Designing a minibinder for the CNPV029 C-type lectin-like protein

The target is the CNPV029 C-type lectin-like protein, with this sequence: MGLNIYITCISILLSYTLYNYYYEYSRDNKITYLRESCHDNWVRHSDKCYFASLHKVSWKDGFDRCNLIGAKMLNNSILSEDRIPVILYKNHWLDKTGSAIFVKDEDYCEFVNYDNKKPFISTTSCNSSMFYVCVSDIMRLL

The starting binder is a helical miniprotein of 65 residues: SEEERERRIRKNREILRRLEMQLVIDQEAEAAADPDDEEAMRTIHRNMRRTRRRMRRIRALLAAA

Predicted starting complex, target first:
């Protein structure tokens, strides 16, 4: 009778100890591929990942590059975000999604101008050379 | 389950394909950069190393599946 109580208590303590050890071991060996994160060269902001190009291209080339890597070129919704990621404070192209339809294939493309303290949308020739930004959902590995 | 395993394999193959395209973009940036701009070149080369490292990790996961 009393021995069964001791065995039960020891078993509970052992189970708790083994559970804590396994939990800490799993946490310490947390596989980077299981993390909810952005790619190493992308910056996380809110629920999205951003990649700012390191070179300037035409609007079409920037659009095509974002699609190539399974992302989308950034559109004007970024200006309604509470805080714009610091990596985006260079003039960059904008995707036409959400733009008024009256600005179509007229050889002018929209970009964000950061030259002043407040960013604003401006236009220039689509063949100009400018940085681009891709946006993607947060990736999970595994 | 087998369905879950196959979904993870398809996801990892797609991630690998996107990383391969990202490396192409990194290489284009290297070719376009001013070679005398040491900070830009350092950033580009760091990005390329990180992309290649991630590709190796994904390939290892696919090989273990």
């Amino acid at each position: 009778m009393g021995l069964n109580i001791y065995i039960t208590c020891i078993s509970i303590l052992l189970s708790y100890t083994l559970y804590n050890y396994y939990y800490e071991y799993s946490r310490d060996n947390k596989i980077t591929y299981l993390r909810e994160s952005c790619h190493d060269n992308w910056v996380r902001h809110s629920d999205k990942c951003y990649f700012a190009s390191l070179h300037k291209v035409s609007w079409k080339d920037g659009f095509d590059r974002c699609n190539l890597i399974g992302a989308k070129m950034l559109n004007n919704s970024i200006l309604s975000e509470d805080r714009i990621p610091v990596i985006l404070y260079k003039n960059h192209w904008l995707d036409k999604t959400g733009s008024a339809i009256f600005v179509k294939d007229e050889d002018y493309c929209e970009f964000v101008n950061y030259d002043n303290k407040k960013p604003f949308i401006s236009t220039t020739s689509c063949n100009s050379s400018m940085f681009y930004v891709c946006v993607s959902d947060i990736m999970r590995l595994l | 389950s087998e369905e879950e395993r196959e979904r993870r394999i398809r996801k990892n193959r797609e991630i690998l394909r996107r990383l391969e395209m990202q490396l192409v973009i990194d290489q284009e940036a290297e070719a376009a950069a001013d070679p005398d701009d040491e900070e830009a070149m350092r950033t580009i080369h760091r990005n390329m190393r990180r992309t290649r490292r991630r590709m190796r990790r994904i390939r290892a996961l696919l090989a273990a599946a």

The site on the target combines a helical patch (Arg65, Leu68 and Ile69), the strand residue Phe51, and loops that include His39 to Trp42 and Leu54 to Lys56. The binder's first helix lies across the helical patch, while its second meets the target's Asp40, Asn41 and Leu54.

All structures and outcomes here come from computation, not from experiment. Every edit is made to the binder, and each variant is compared with the parent sequence, meaning the best design up to that point.

Q: Does the aspartate 26 to leucine variant gain or lose affinity for the target?

A: Neither; predicted affinity is about the same. Asp26 only grazes the target's Asn41, and leucine grazes both Asn41 and Leu54, while the binder's Ile25 loses its packing against target Phe51. Neither side chain at position 26 seems to contribute much, and the edit is not kept.

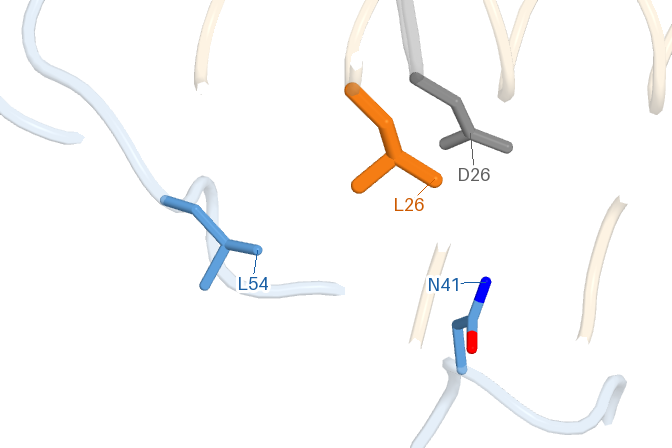
Aspartate 26 to leucine, with the old side chain in gray, the new one in orange, and target Asn41 and Leu54 in blue. Only one of the repeated predictions is pictured each time, with dashes for its possible hydrogen bonds; the text follows the consensus of the predictions, so the two can differ.

Q: Should arginine 8 to valine with isoleucine 25 to glycine be considered a gain-of-binding variant?

A: No, predicted binding falls sharply, and the parent sequence stays. Arg8 rests on target Leu142, and Ile25 sits among target Phe51, Arg65 and Ile69. The variant cannot be placed reliably. Glycine would empty that largely nonpolar niche and weaken the helix, though either edit could be responsible.

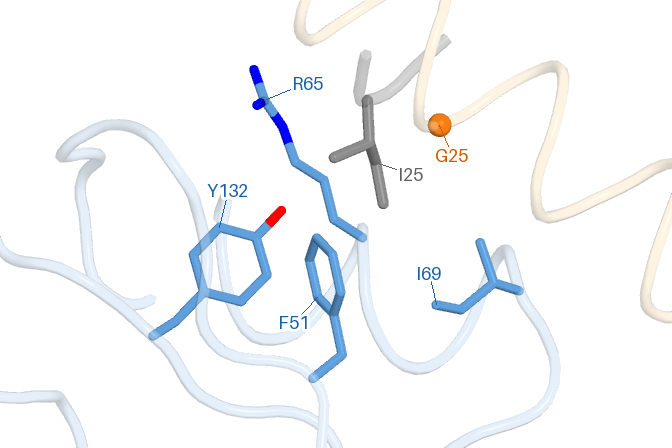
Isoleucine 25 to glycine, near target Phe51, Arg65 and Ile69.

Q: Is binding lost with glutamine 22 to valine?

A: Yes, modelled binding declines steeply, so the edit is dropped. Gln22 hydrogen bonds to target Trp42, whereas the valine variant has no dependable bound structure. A short side chain that branches next to the backbone may suit this helical position poorly.

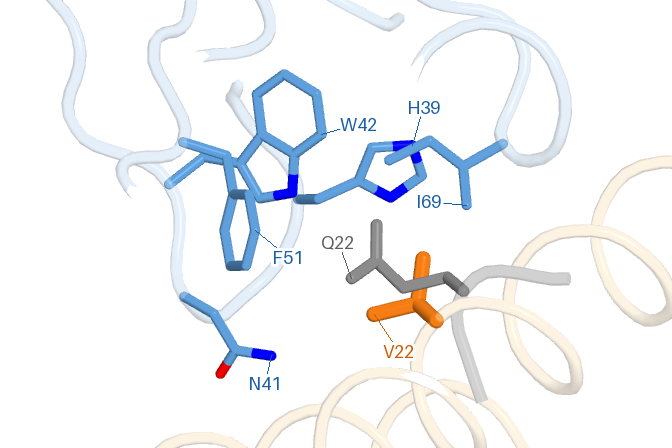
Glutamine 22 to valine, near target Trp42, Phe51 and Ile69.

Q: How should arginine 54 to tyrosine be ranked against the parent sequence?

A: Level with it in predicted binding, and the edit is not adopted. Arg54 forms a salt bridge with target Asp40, while tyrosine leans on target His39. The binder's Arg53 takes over the bridge, which may offset the loss.

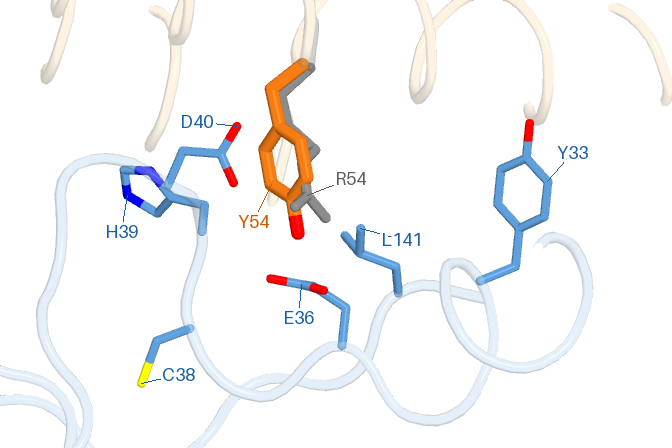
Arginine 54 to tyrosine, near target His39 and Asp40.

Q: Does isoleucine 25 to methionine with arginine 54 to tyrosine gain or lose affinity?

A: It loses a great deal of predicted affinity and is discarded. No convincing complex emerges to replace the packing of Ile25 and the salt bridge of Arg54. Because the tyrosine is neutral alone, suspicion falls on methionine, which is nonpolar but longer and more flexible than isoleucine.

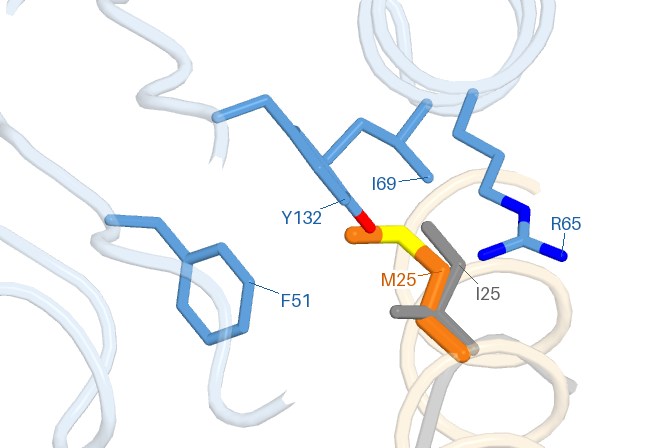
Isoleucine 25 to methionine, near target Phe51, Arg65 and Ile69.

Q: Should glutamate 28 to isoleucine be considered a gain-of-binding variant?

A: No, it is expected to bind far less well and is set aside. Glu28 pairs with the positive charge of target Arg65. Isoleucine cannot make that salt bridge, which may be why the variant's position on the target becomes uncertain.

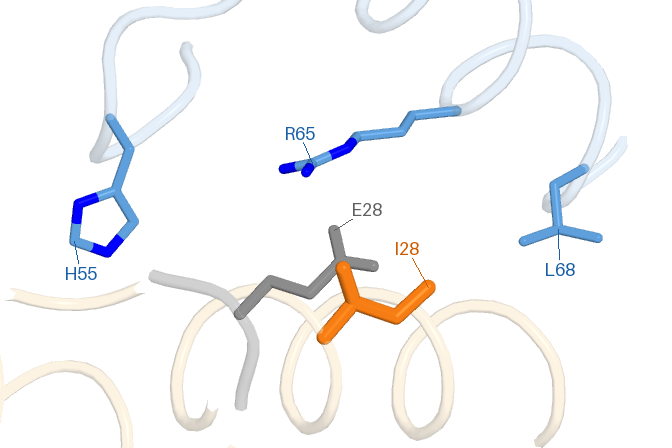
Glutamate 28 to isoleucine, near target His55, Arg65 and Leu68.

Q: Is binding lost with isoleucine 25 to arginine?

A: Yes, computed binding drops heavily, and Ile25 stays. The variant has no trustworthy placement. A long, charged side chain is probably unwelcome where isoleucine meets the target's nonpolar Phe51 and Ile69, especially beside its positive Arg65.

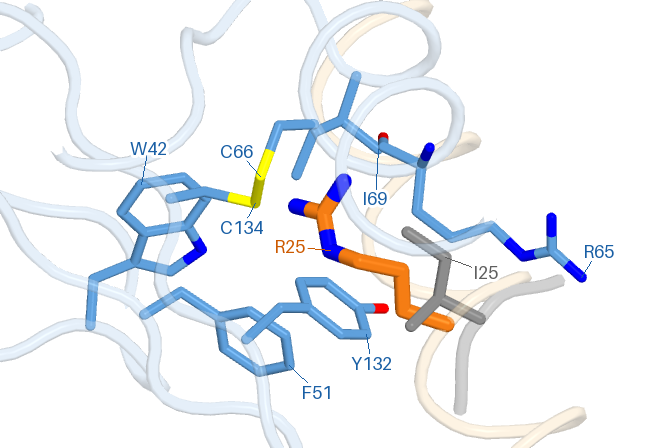
Isoleucine 25 to arginine, overlaid on the parent's pose near target Phe51, Arg65 and Ile69.

Q: How should isoleucine 25 to methionine with threonine 51 to serine be ranked against the parent sequence?

A: Far below it in predicted binding, so neither edit is kept. Thr51 hydrogen bonds to target Asn41, and serine retains a hydroxyl, but the modelled complex is too uncertain to show whether the bond survives. Disturbing the packing of Ile25 is again a plausible cause, although serine is not tested alone.

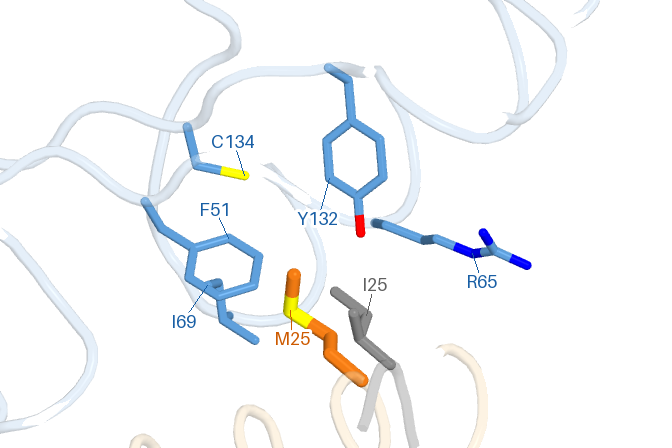
Isoleucine 25 to methionine, beside target Phe51, Arg65, Ile69 and Tyr132.

Q: Does the glutamate 28 to tryptophan variant gain or lose affinity?

A: It loses predicted affinity, and Glu28 remains. The salt bridge to target Arg65 gives way to packing against target Arg65 and Leu68, and the binder's Arg7 picks up target Leu142. The broad ring seems to make up only partly for the missing charge pair.

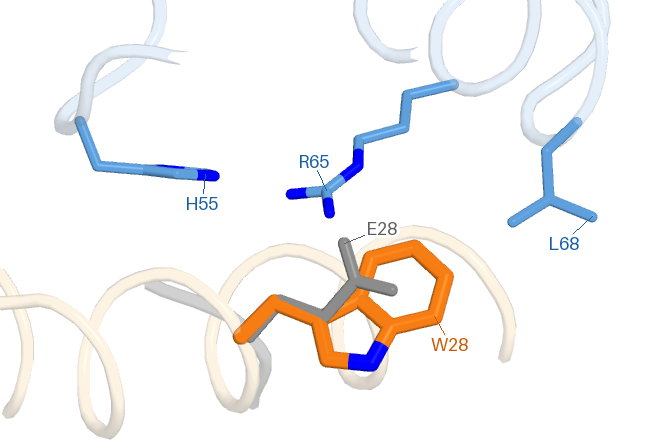
Glutamate 28 to tryptophan, near target His55, Arg65 and Leu68.

Q: Should glutamine 22 to isoleucine with arginine 54 to leucine be considered a gain-of-binding variant?

A: No, modelled binding weakens, and the pair is dropped. Position 22 trades its hydrogen bond to target Trp42 for packing on target Ile69. Position 54 gives up its bridge to the target's Asp40 and only brushes its Leu34 and His39. The cost cannot be divided between the edits.

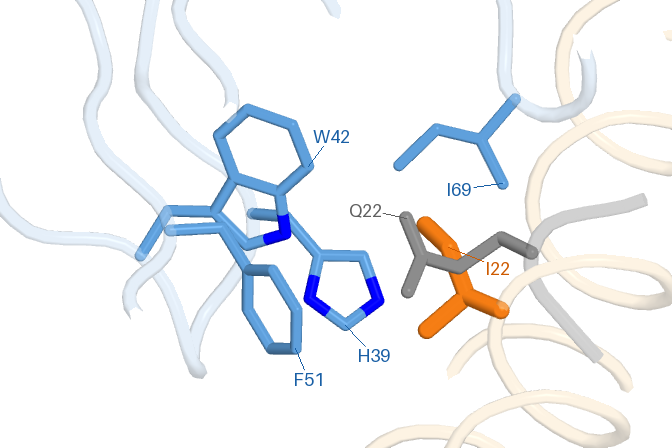
Glutamine 22 to isoleucine, near target Trp42, Phe51 and Ile69.

Q: Is binding lost with arginine 57 to proline?

A: No, it is predicted to be preserved, though the edit is not carried forward. Arg57 hardly reaches target Thr32, and proline makes no lasting contact. Proline usually disrupts helices, but may be tolerated this near the end of the chain.

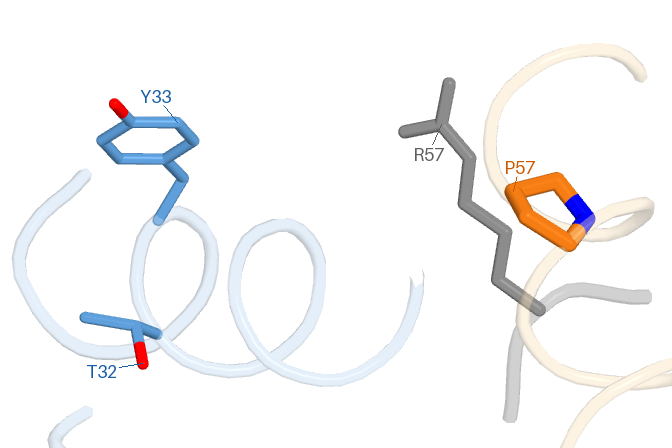
Arginine 57 to proline, near target Thr32 and Tyr33.

Q: How should alanine 32 to glutamine with threonine 43 to leucine be ranked against the parent sequence?

A: Above it in predicted binding, and this variant becomes the parent sequence. Gln32 keeps alanine's contact with target His55 and adds a hydrogen bond to the backbone of target Lys56. Leu43 only skims target Leu54, against which threonine packs. Glutamine's longer polar reach is a plausible benefit, but the two edits are not separated here.

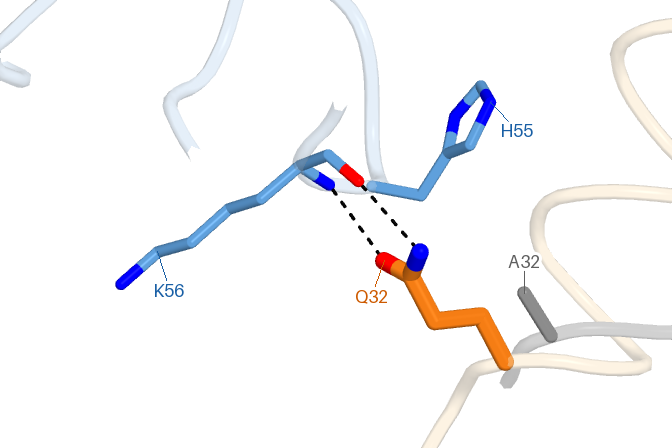
Alanine 32 to glutamine, near target His55 and Lys56.

Q: Does leucine 19 to glutamate with glutamate 28 to proline gain or lose affinity?

A: It loses much of its computed affinity and is discarded. No reliable bound arrangement is found. One edit puts a charge where Leu19 lies against target His39, and the other removes the bridge to target Arg65 while placing proline within a helix. Either could do harm.

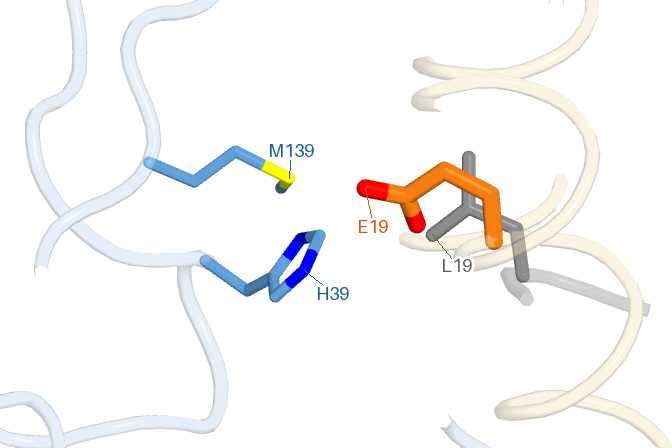
Leucine 19 to glutamate, near target His39 and Met139.

Q: Should arginine 50 to asparagine be considered a gain-of-binding variant?

A: Yes, it gains predicted binding, and the edit joins the parent sequence. Arg50 lies against target Asp40 and Asn41. Asparagine keeps the first contact and hydrogen bonds to the second, so a compact amide seems to suit this loop. Elsewhere, binder Arg53 bridges to target Asp40 and binder Arg18 reaches target Gly70. The binder's Gln22 swaps its bond to target Trp42 for packing on target Ile69, suggesting that this bond is dispensable.

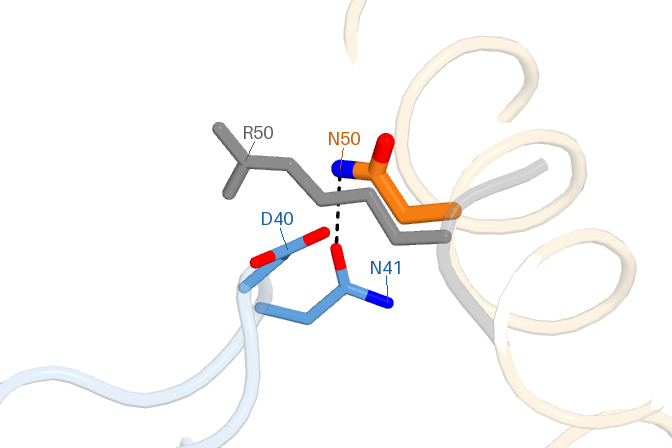
Arginine 50 to asparagine, near target Asp40 and Asn41.

Q: Is binding lost with alanine 29 to asparagine and asparagine 47 to serine?

A: Yes, a large decline is predicted, and neither edit is kept. Ala29 nestles against target Leu54 and His55, and Asn47 meets target Asn41 through packing and a backbone hydrogen bond. The variant cannot be positioned with confidence. Crowding at position 29 and shortened reach at position 47 are both possible causes.

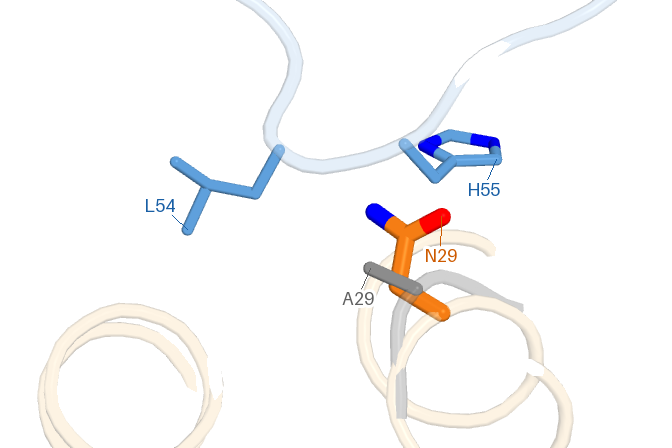
Alanine 29 to asparagine, overlaid on the parent's pose near target Leu54 and His55.

Q: How should glutamine 32 to alanine with asparagine 47 to aspartate be ranked against the parent sequence?

A: Far below it in modelled binding, so the parent sequence stands. Ala32 still touches target His55 but loses glutamine's packing and hydrogen bond with target Lys56. Asp47 keeps the contacts with target Asn41 and adds target Leu54. Binder Gln22 returns from target Ile69 to Trp42, and binder Arg18 meets target Met139. Both the lost hold on Lys56 and a new charge beside nonpolar Leu54 may matter.

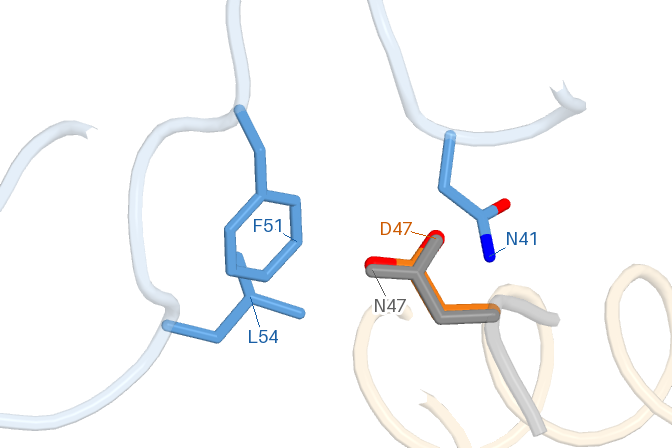
Asparagine 47 to aspartate, near target Asn41, Phe51 and Leu54.

Q: Does the isoleucine 25 to glutamine variant gain or lose affinity?

A: It loses predicted affinity by a wide margin and is dropped. Without isoleucine against target Phe51, Arg65 and Ile69, the binder again has no well-defined placement. Taken with glycine, methionine and arginine, this polar replacement suggests that the niche selects for both shape and nonpolar character.

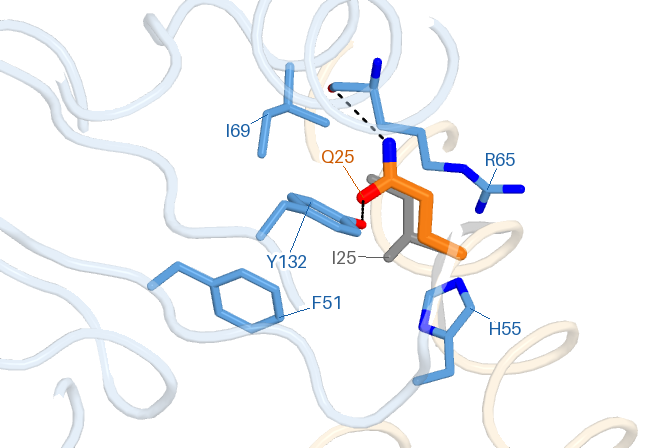
Isoleucine 25 to glutamine, near target Phe51, Arg65 and Ile69.

Q: Should alanine 29 to serine with arginine 54 to threonine be considered a gain-of-binding variant?

A: No, computed binding is much weaker, and the pair is set aside. Ser29 gains a hydrogen bond to target His55 but lacks alanine's packing on target Leu54. Thr54 only grazes target Asp40, much as Arg54 does in this parent. The binder shifts: its Ile15 meets target Met139, Ile25 leaves target Phe51, and Gln32 releases target Lys56. One new hydrogen bond apparently cannot pay for the altered fit.

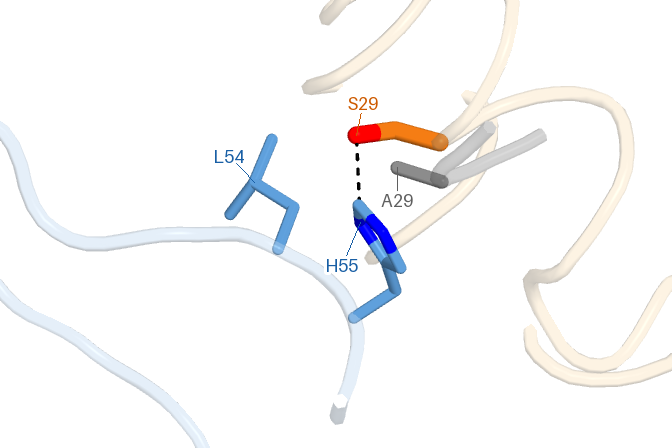
Alanine 29 to serine, near target Leu54 and His55.

Q: Is binding lost with asparagine 47 to glutamine and arginine 54 to glutamate?

A: No, a gain is predicted, and both edits are kept. Gln47 preserves the contacts with target Asn41 and extends to target Phe51 and Leu54. Where Arg54 makes only glancing contact, Glu54 packs against target His39 and Asp40, hydrogen bonding to the former and to the backbone of the latter. Its negative charge lies close to that of Asp40, but a new salt bridge from binder Arg57 to Asp40 may ease the repulsion. Neither edit can be credited alone.

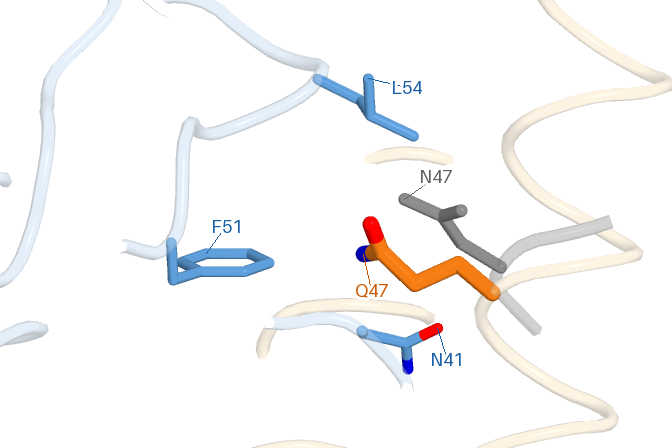
Asparagine 47 to glutamine, near target Asn41, Phe51 and Leu54.

This last variant is the best overall, with a confidently modelled interface and far better predicted binding than the start. It carries Gln32, Leu43, Gln47, Asn50 and Glu54, and its sequence is: SEEERERRIRKNREILRRLEMQLVIDQEAEAQADPDDEEAMRLIHRQMRNTRREMRRIRALLAAA

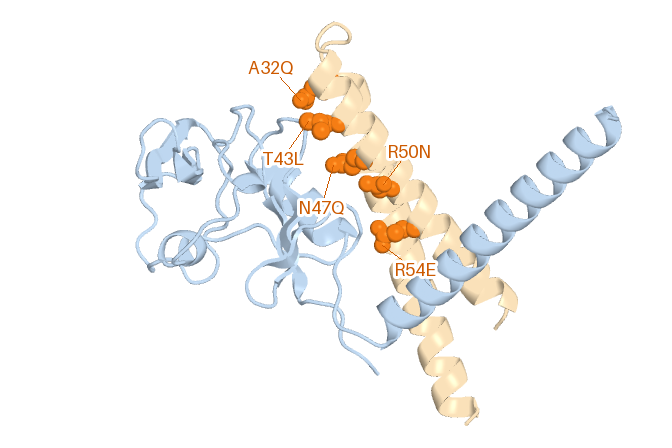
The final complex, with the target in pale blue, the binder in pale orange, and side chains that differ from the start as orange spheres.

On the binder's first helix, the predictions favor isoleucine at position 25 against target Phe51, Arg65 and Ile69, and glutamate at 28 opposite Arg65. They also favor glutamine at 22 and, on the evidence of paired edits, a small alanine at 29 and a glutamine at 32 that reaches the backbone of target Lys56.

On the second helix, they favor a polar network around target His39, Asp40 and Asn41. Asparagine at 50 has the most direct support, while Gln47 and Glu54 are supported as a pair. Thr51 adds a hydrogen bond, and Arg53 and Arg57 complement the charge of Asp40. The single edits tried at positions 26 and 57 make little difference.

The predictions argue against replacing Ile25, even with methionine, against removing the negative charge at 28, and against side chains that branch next to the backbone at 22. More tentatively, since these edits come only in pairs, they discourage larger polar residues at 29 and serine or aspartate at 47.